# Side-chain preferences of an antibody Fv against a STAS domain-containing protein

The surface covered by the antibody on its target, a STAS domain-containing protein, comprised two helices, a short stretch of strand and the neighbouring loops. The heavy chain lay mainly across the helices, while the light chain met arginines on a loop and the strand.

Target sequence: MTVKFEKEPHARHTMIRVSGRLRSKHLDELKVQLAEAQPRIVLDLNGVTLVDIEIVRFLNDCEDAGVELLNCRPYIREWMIRENEREE

Starting design: VH: EVQLVQSGAEVKKPGSSVKVSCKASGGNLSLSAFSWVRQAPGQGLEWMGAIVLFVDKANYAQKFQGRVTITADESTSTAYMELSSLRSEDTAVYYCARNNYGLSYFKYWGQGTLVTVSS VL: NFMLTQPHSVSESPGKTVTISCTRSSGSIKDYFVQWYQQRPGSAPTTVIYEDSKRASGVPDRFSGSIDSSSNSASLTISGLKTEDEADYYCQSYTDDSTILIFGGGTKLTVL

Structure prediction before any mutation:
Amino acid sequence: MTVKFEKEPHARHTMIRVSGRLRSKHLDELKVQLAEAQPRIVLDLNGVTLVDIEIVRFLNDCEDAGVELLNCRPYIREWMIRENEREE
Amino acid sequence: EVQLVQSGAEVKKPGSSVKVSCKASGGNLSLSAFSWVRQAPGQGLEWMGAIVLFVDKANYAQKFQGRVTITADESTSTAYMELSSLRSEDTAVYYCARNNYGLSYFKYWGQGTLVTVSS
Amino acid sequence: NFMLTQPHSVSESPGKTVTISCTRSSGSIKDYFVQWYQQRPGSAPTTVIYEDSKRASGVPDRFSGSIDSSSNSASLTISGLKTEDEADYYCQSYTDDSTILIFGGGTKLTVL
């Protein structure tokens, strides 16, 4: 199962749609997608069905940096919260 | 709270180079970019370039392309700006500024570093 | 050649309202966010407005930002002027390469 990154052109922000099983081996490409995007940045996670712990940590870093996360599935959001609390 | 602390003032001769450091402390430094902005005496702000830490990529204003090098050391949370072939018109206060990458503005600024180029 | 043009100086009396303009020379002002920075003498700049119209934390609501597509410009408006508002003000936006930033020339605000 492959991961897909789709950028949507907008006047003042970049929407990055992610779909598939987003795992740590995809992290370098996700970082490139973010680095090539103009601020403000929105990640649409509607199509993301599975993540690993490294992605969870990275998504927390994204939010801390001001990246907006849309359509994050409840179990991923709950995992992000728990991981954020553990790091405190 | 993030703080940006820059290296001290420098006096340089024409033709030499200067390297200014900017150390970030406090806060989460992931997914950030460091910019360098200079201000000549009595003049406005001039963006020189930036480095995007998480991909280690620098972008430069066309005016400075070829003379400026911006680097970073993530392990020490320190960004560097080196300007070569200095001229008297390079006399300025050099600021580092930092934005969280998902935001569109410079949230944190260093105190500035005066570089004076004189013979 | 992307430029942001600001008036060199503006002045107004305490309690009055001033507007500082920022006109984009190439491309559309509405396609790229505009930030506004305040700089007092001897200090680093600080953010007052970001993303066209949002106030930074701690900035009074008498500061506001706006965009006018018809004149291809952004504006910083300060109402109820106070002597502490006397500073230099810079707009900032982006070239058509959004990784490359530009500042306006700056406006010295005098409060008399």
């Amino acid at each position: 199962m492959t991961v897909k990154f789709e950028k949507e052109p907008h006047a003042r922000h970049t929407m990055i749609r992610v779909s598939g099983r987003l795992r740590s081996k995809h992290l370098d490409e996700l970082k490139v997608q973010l680095a090539e995007a103009q601020p403000r940045i929105v990640l649409d996670l509607n199509g993301v069905t599975l993540v690993d712990i490294e992605i969870v940590r990275f998504l927390n870093d994204c939010e801390d940096a001001g990246v907006e996360l849309l359509n994050c599935r409840p179990y991923i959001r709950e995992w992000m919260i728990r991981e954020n609390e553990r790091e405190e | 709270e993030v703080q940006l602390v820059q290296s001290g003032a420098e006096v340089k001769k024409p033709g030499s180079s200067v390297k200014v450091s900017c150390k970030a402390s406090g806060g989460n430094l992931s997914l950030s970019a460091f910019s360098w902005v200079r201000q000549a005496p009595g003049q406005g702000l001039e963006w020189m370039g930036a480095i995007v830490l998480f991909v280690d990529k620098a972008n430069y204003a066309q005016k400075f392309q070829g003379r400026v090098t911006i680097t970073a050391d993530e392990s020490t949370s320190t960004a560097y700006m080196e300007l070569s072939s200095l001229r008297s018109e390079d006399t300025a206060v050099y600021y580092c500024a930092r934005n969280n990458y998902g935001l569109s503005y410079f949230k944190y600024w260093g105190q500035g570093t005066l570089v004076t180029v004189s013979s | 050649n992307f430029m942001l043009t600001q008036p060199h100086s503006v002045s107004e009396s305490p309690g009055k309202t001033v507007t500082i303009s920022c006109t984009r020379s190439s491309g559309s002002i509405k396609d790229y966010f505009v930030q506004w920075y305040q700089q007092r003498p001897g200090s680093a700049p600080t953010t007052v407005i970001y993303e066209d119209s949002k106030r930074a934390s701690g900035v009074p609501d008498r500061f506001s930002g706006s965009i006018d597509s018809s004149s291809n410009s952004a504006s910083l408006t300060i109402s109820g002027l106070k002597t502490e508002d006397e500073a230099d003000y810079y707009c900032q936006s982006y070239t058509d390469d959004s990784t490359i930033l530009i500042f306006g020339g700056g406006t010295k605000l005098t409060v008399l």

All structures and binding effects were computed, making them plausible estimates rather than measurements. Numbering runs sequentially along each chain. Antibody residues are labelled heavy or light, and all others belong to the target.

## Round 1

With heavy L31F + heavy S104D, predicted binding fell far below that of the starting design. Heavy Leu31, in CDR-H1, had nestled against Phe58, Asp61, Cys62 and Ala65 on one helix, whereas heavy Ser104, in CDR-H3, only grazed Pro39. Phenylalanine may have been too bulky, but the variant could not be placed reliably.

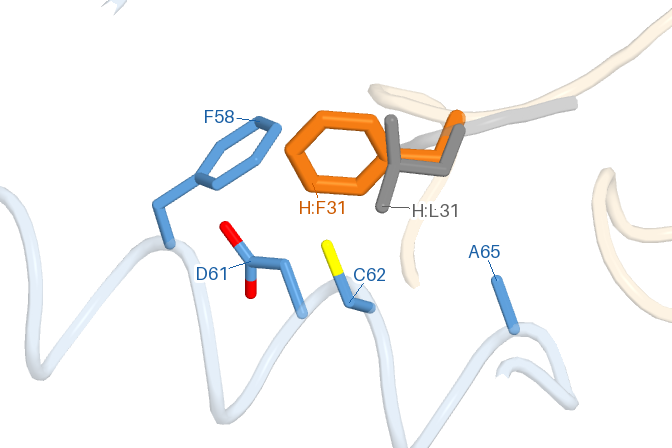
Heavy L31F, with the old side chain gray, the new one orange, and target Phe58, Asp61, Cys62 and Ala65 blue. Throughout, dashed lines are the polar contacts of just the one model drawn; the discussion ignores those that don't recur across predictions.

## Round 2

A binder carrying heavy V55F + light D31V was expected to underperform the starting design by a wide margin. Heavy Val55, in CDR-H2, had rested on helical Lys31 and Ala35, where a ring might have caused crowding. Light Asp31, in CDR-L1, had merely brushed Ala11 and Arg12. The new contacts were uncertain.

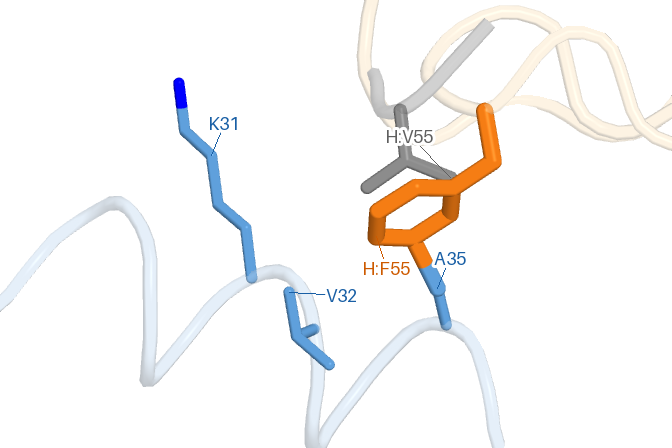
Heavy V55F beside target Lys31, Val32 and Ala35.

## Round 3

Against the target, the heavy L103H + light D31F + light F33I form was predicted to match the starting design, which was retained. Heavy Leu103 had leaned on Gly66 and light Phe33 on Arg12, but the replacements made only glancing contacts. Possibly in compensation, light Glu51 packed against Arg40 and light Ser98 hydrogen-bonded to the Glu36 backbone.

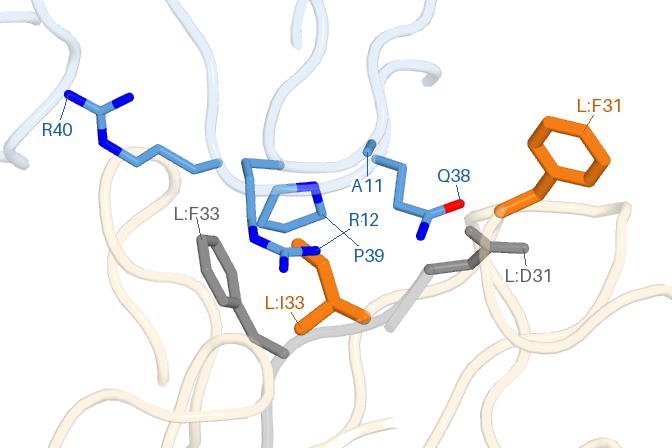
Light D31F + light F33I near target Ala11, Arg12, Gln38 and Arg40.

## Round 4

With heavy L31K + light F33D, the modelled antibody appeared to bind less tightly. Both swaps put charges where hydrophobic side chains had packed, on the Phe58 helix and Arg12 respectively. Any attraction between aspartate and Arg12 was presumably insufficient, although no dependable structure emerged.

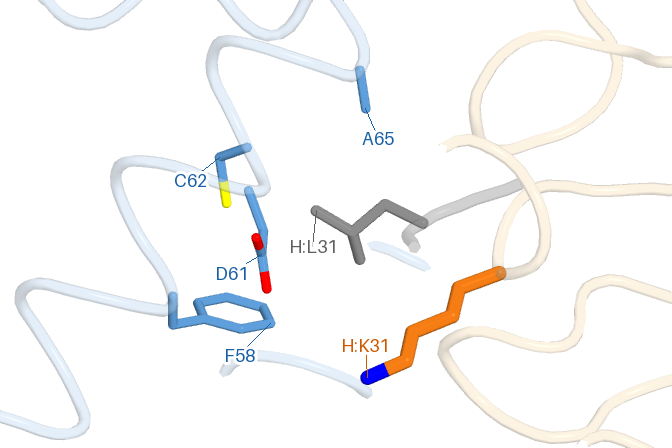
Heavy L31K, laid onto the earlier design's pose, beside target Phe58, Asp61, Cys62 and Ala65.

## Round 5

For heavy V52Y + heavy F54A + heavy G102L, predicted affinity was severely compromised. Heavy Val52 had skimmed Ala35, heavy Phe54 had covered Lys31, Leu34 and Ala35, and heavy Gly102 had hydrogen-bonded to Ala65, backbone to backbone. Lost aromatic packing or added bulk could have been responsible; the variant's placement was unresolved.

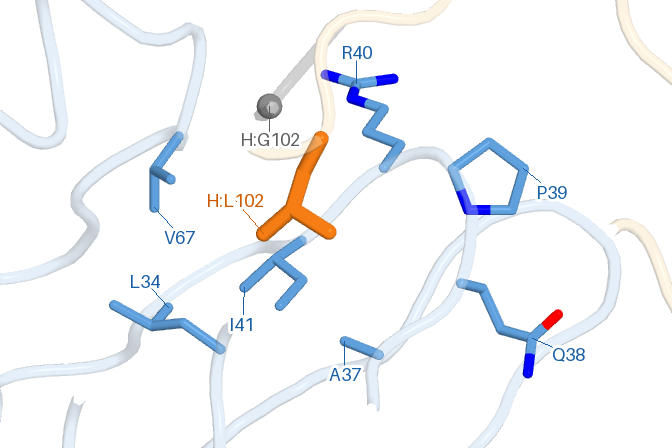
Heavy G102L among target Leu34, Pro39, Ile41 and Val67.

## Round 6

When heavy L103V + light D31P were introduced, predicted binding stayed about level, and the starting design was kept. The shorter heavy Val103 loosened the contact with Gly66, while light Pro31 remained at the fringe of Ala11 and Arg12. As in round 3, both positions seemed tolerant.

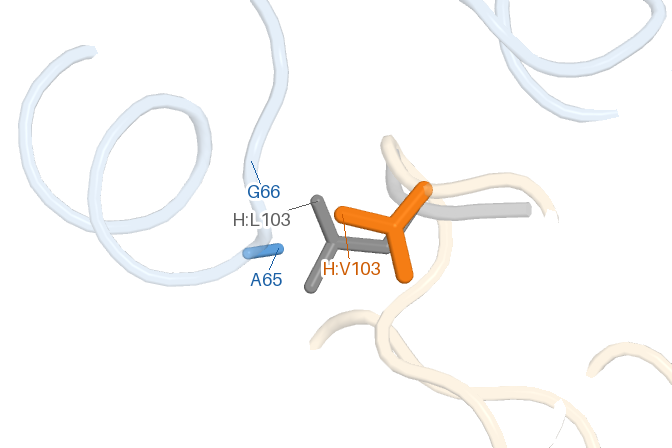
Heavy L103V beside target Ala65 and Gly66.

## Round 7

With heavy Y101F + heavy G102R + heavy S104I included, the binder was expected to trail the starting design. Heavy Tyr101 had packed against Leu34, Ala35 and Ile41 and hydrogen-bonded to the backbone of Leu34, Ala35 and Ala37. Removing its hydroxyl or enlarging its neighbours may have hurt, but the model was too uncertain to say.

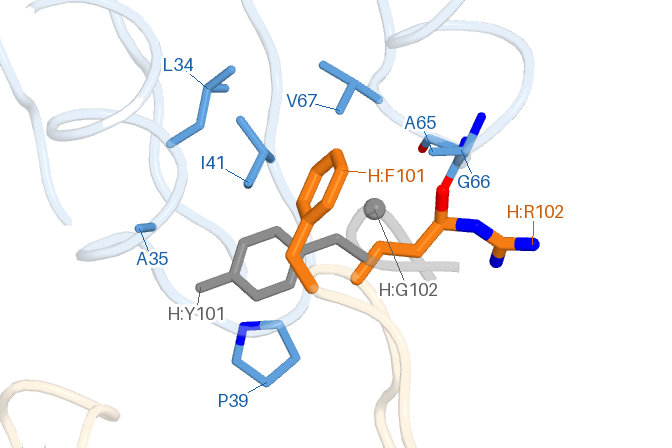
Heavy Y101F + heavy G102R near target Leu34, Ala35, Ile41 and Ala65.

## Round 8

The heavy S104P + light S98K form was predicted to perform far better against the target, and became the best design so far. Heavy Pro104 settled against Pro39, which serine had scarcely reached, and may also have stiffened CDR-H3. In CDR-L3, light Lys98 kept the packing on Gln38 but lost serine's hydrogen bond, while light Phe33 gained contact with Arg40. Neither swap was tested alone.

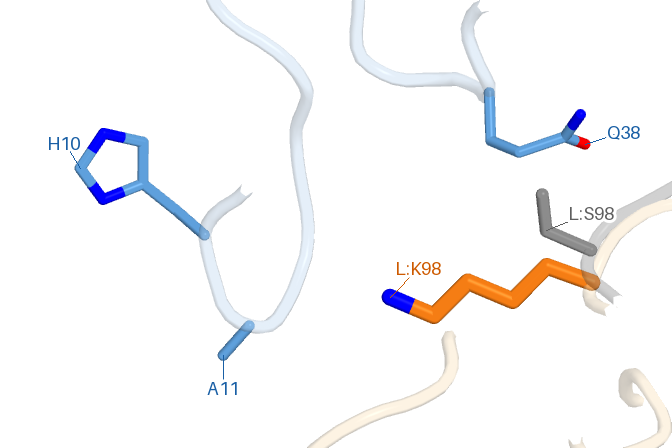
Light S98K beside target His10, Ala11 and Gln38.

## Round 9

With heavy S30K + heavy L31N + light K98T, modelled binding appeared much weaker than in the round 8 design. Heavy Lys30 lost serine's contact with Asp61, and heavy Asn31 touched only Asp64 and Ala65. Heavy Phe54 shifted from Lys31 and Ala35 onto the patch leucine had vacated, suggesting that this patch favored nonpolar cover. Light Thr98 still met Gln38.

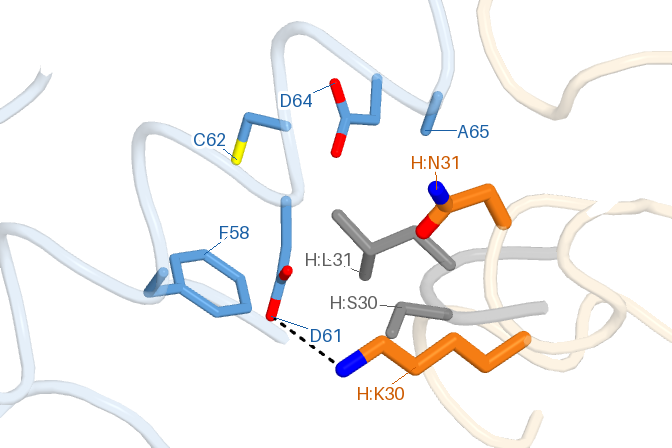
Heavy S30K + heavy L31N near target Phe58, Asp61, Asp64 and Ala65.

## Round 10

For heavy N100E + heavy Y101L, predicted affinity was essentially unaltered, and neither swap was kept. Heavy Glu100 rested on Ala65 as asparagine had. Heavy Leu101 retained only the Leu34 contact, while heavy Val52 gained Ala35 and heavy Phe54 left Leu34. In this combination, tyrosine's hydrogen bonds seemed dispensable.

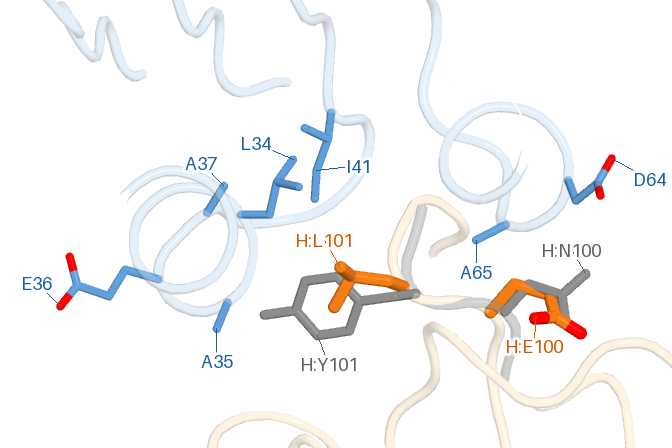
Heavy N100E + heavy Y101L near target Leu34, Ala35, Ile41 and Ala65.

## Round 11

On making heavy N100D + heavy Y101L + light F33L, predicted binding went up, and all three swaps were carried forward. Heavy Asp100 stayed on Ala65, heavy Leu101 again held only Leu34, and light Leu33 kept Arg12 but released Arg40. Although heavy Val52 gained Ala35, the changes were mostly losses and did not explain the improvement.

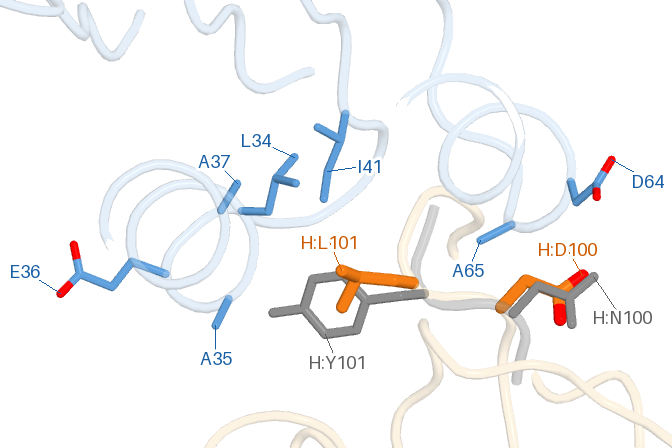
Heavy N100D + heavy Y101L near target Leu34, Ile41, Asp64 and Ala65.

## Round 12

A binder containing heavy D100N + heavy G102S + light D52L was expected to fall far short of the round 11 design. Heavy Asn100 added a hydrogen bond to the Asp64 backbone, and heavy Ser102 bonded to the backbones of Ile41 and Gly66. In CDR-L2, however, light Leu52 replaced a salt bridge to Arg12 with simple packing. That loss, or strain from replacing glycine, may have outweighed the added contacts.

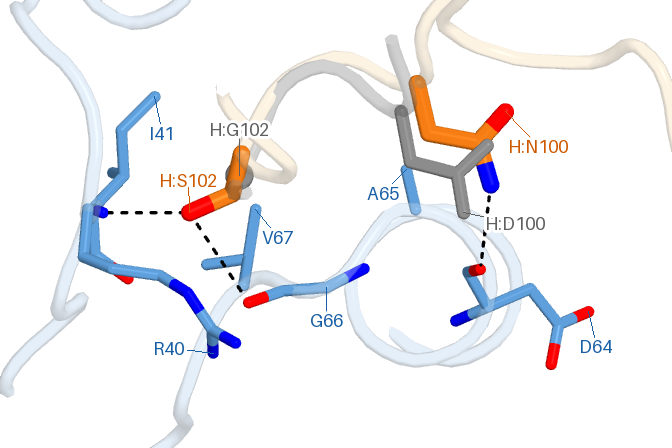
Heavy D100N + heavy G102S beside target Ile41, Asp64, Ala65 and Gly66.

## Round 13

The heavy L31Q + heavy V52D + light K98D form was predicted to perform far worse than the best design so far. Polar groups replaced side chains that had covered the Phe58 patch and Ala35. Light Lys98 had hydrogen-bonded to the Ala11 backbone, probably as a donor, a role a carboxylate cannot fill. No trustworthy arrangement was obtained.

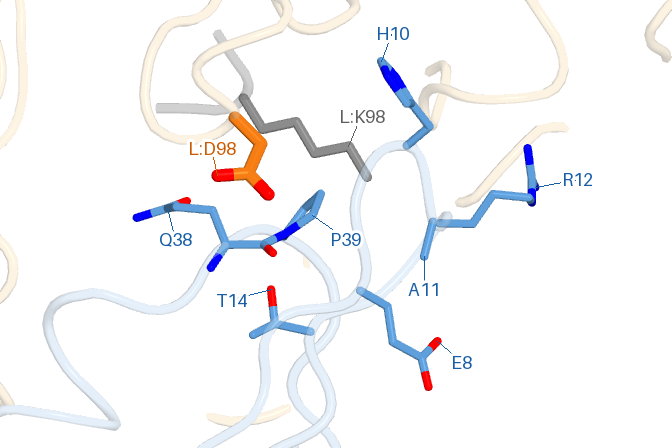
Light K98D, laid onto the earlier design's pose, near target His10, Ala11 and Gln38.

## Round 14

With heavy N99R + heavy L101Y + light L33F, the modelled antibody appeared to bind more tightly and became the best design so far. Heavy Arg99 lay against Pro39, whereas asparagine had lacked a stable partner. Heavy Tyr101 recovered packing on Ala35 and Ile41 and hydrogen bonds to the Ala35 and Ala37 backbones, and light Phe33 regained Arg40. Only heavy N99R + heavy N100D now separated this design from that of round 8, which supported them as a pair.

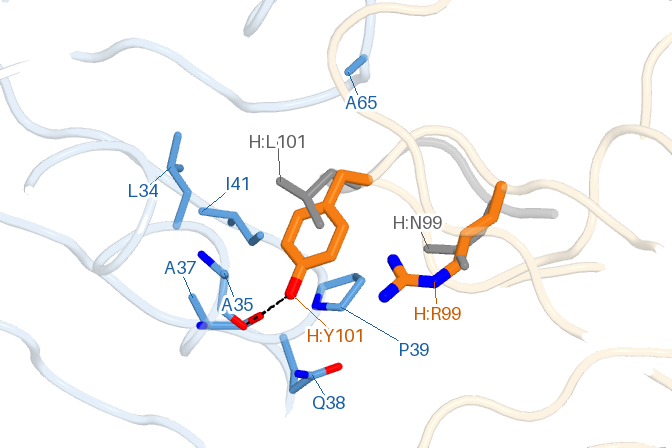
Heavy N99R + heavy L101Y near target Leu34, Ala35, Pro39 and Ile41.

## Round 15

For heavy Y101F + heavy P104S, predicted affinity was greatly reduced relative to round 14. Heavy Phe101 preserved the ring packing and gained a backbone bond to Ile41, but lost the bonds to Ala35 and Ala37. Heavy Ser104 let go of Pro39. Since leucine had earlier replaced tyrosine without evident penalty, losing proline seemed the likelier cause.

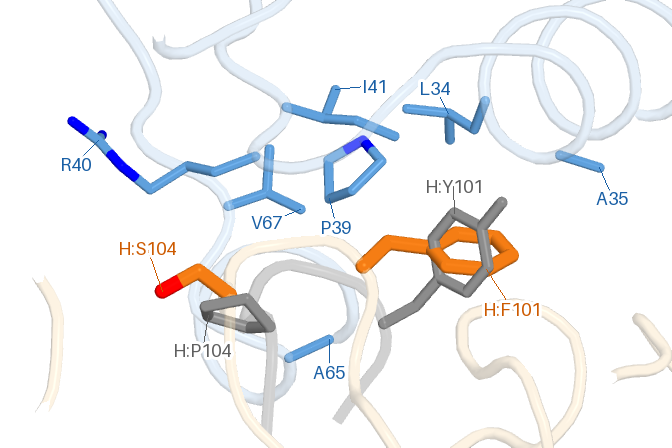
Heavy Y101F + heavy P104S near target Leu34, Ala35, Pro39 and Ile41.

## Round 16

After heavy P104S + light F33Y + light K98S, predicted binding dropped sharply. Light Ser98 lacked lysine's hydrogen bonds to the His10 and Ala11 backbones, and light Tyr33 held Arg12 but not Arg40. Heavy Ser104 still touched Pro39, so any benefit of proline may have involved loop shape as well as contact.

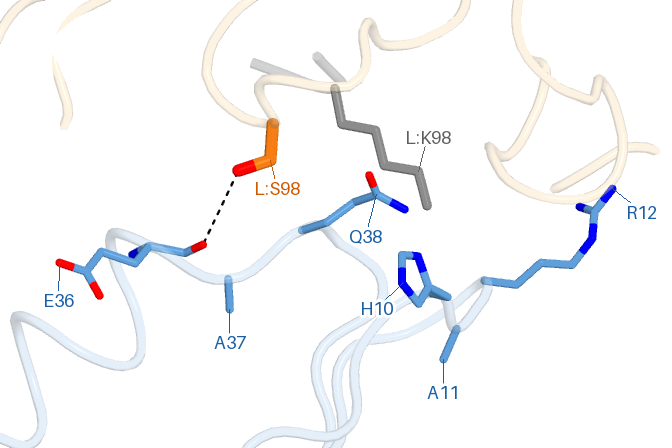
Light K98S beside target His10, Ala11 and Gln38.

## Round 17

With heavy R99G + light D31Y + light E51D included, the binder was expected to lag far behind the best design so far. Heavy Gly99 gave up Pro39, and light Asp51 kept the Arg40 salt bridge without glutamate's packing. Light Tyr31 gained packing on Ala11 at a previously tolerant position, leaving the two shortened side chains as the likelier causes.

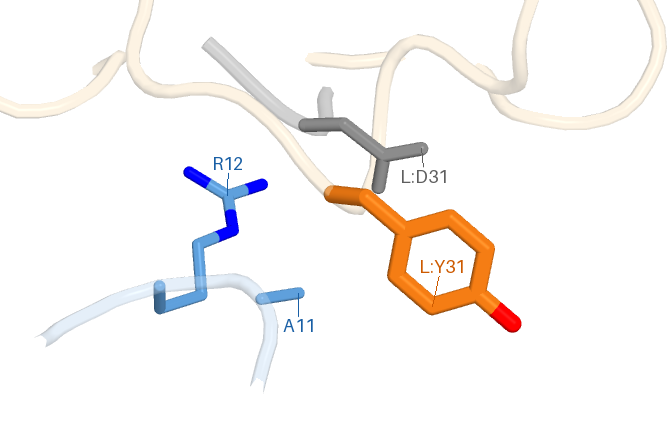
Light D31Y beside target Ala11 and Arg12.

## The resulting design and the target's preferences

The best design overall came from round 14. It carried heavy N99R + heavy N100D + heavy S104P + light S98K, had a confidently modelled interface, and was predicted to bind far better than the start.

Final design: VH: EVQLVQSGAEVKKPGSSVKVSCKASGGNLSLSAFSWVRQAPGQGLEWMGAIVLFVDKANYAQKFQGRVTITADESTSTAYMELSSLRSEDTAVYYCARRDYGLPYFKYWGQGTLVTVSS VL: NFMLTQPHSVSESPGKTVTISCTRSSGSIKDYFVQWYQQRPGSAPTTVIYEDSKRASGVPDRFSGSIDSSSNSASLTISGLKTEDEADYYCQSYTDDKTILIFGGGTKLTVL

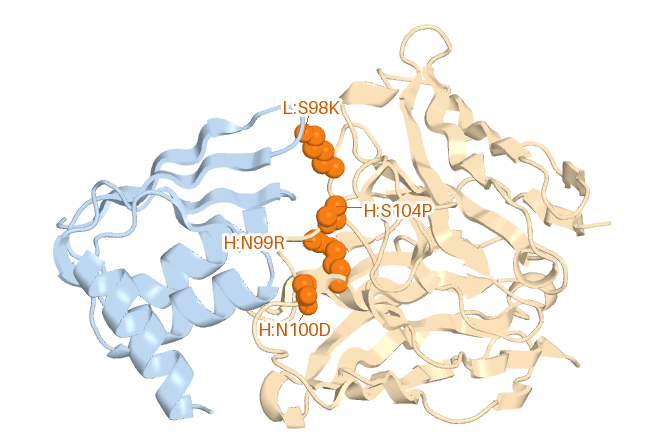
The final complex, with the target pale blue, the binder pale orange and side chains differing from the start as orange spheres.

Because swaps always came in groups, preferences at single positions remain inferences. On the helices, the predictions favored fitted nonpolar side chains: heavy Leu31 against the Phe58 patch, and heavy Phe54 and heavy Val55 over Lys31 and Ala35. In CDR-H3, they favored heavy Arg99 and heavy Pro104 against Pro39, heavy Asp100 and heavy Gly102 beside Ala65, and tyrosine or leucine at heavy position 101 against Leu34.

Around the target's arginines, they favored acidic partners, light Glu51 for Arg40 and light Asp52 for Arg12, with light Phe33 touching both and the long light Lys98 reaching the His10–Ala11 backbone. Heavy position 103 and light position 31 appeared permissive. The predictions argued against polar or bulkier residues at heavy position 31, any side chain at heavy position 102, and giving up heavy Pro104 or the Arg12 salt bridge, even when new contacts formed elsewhere.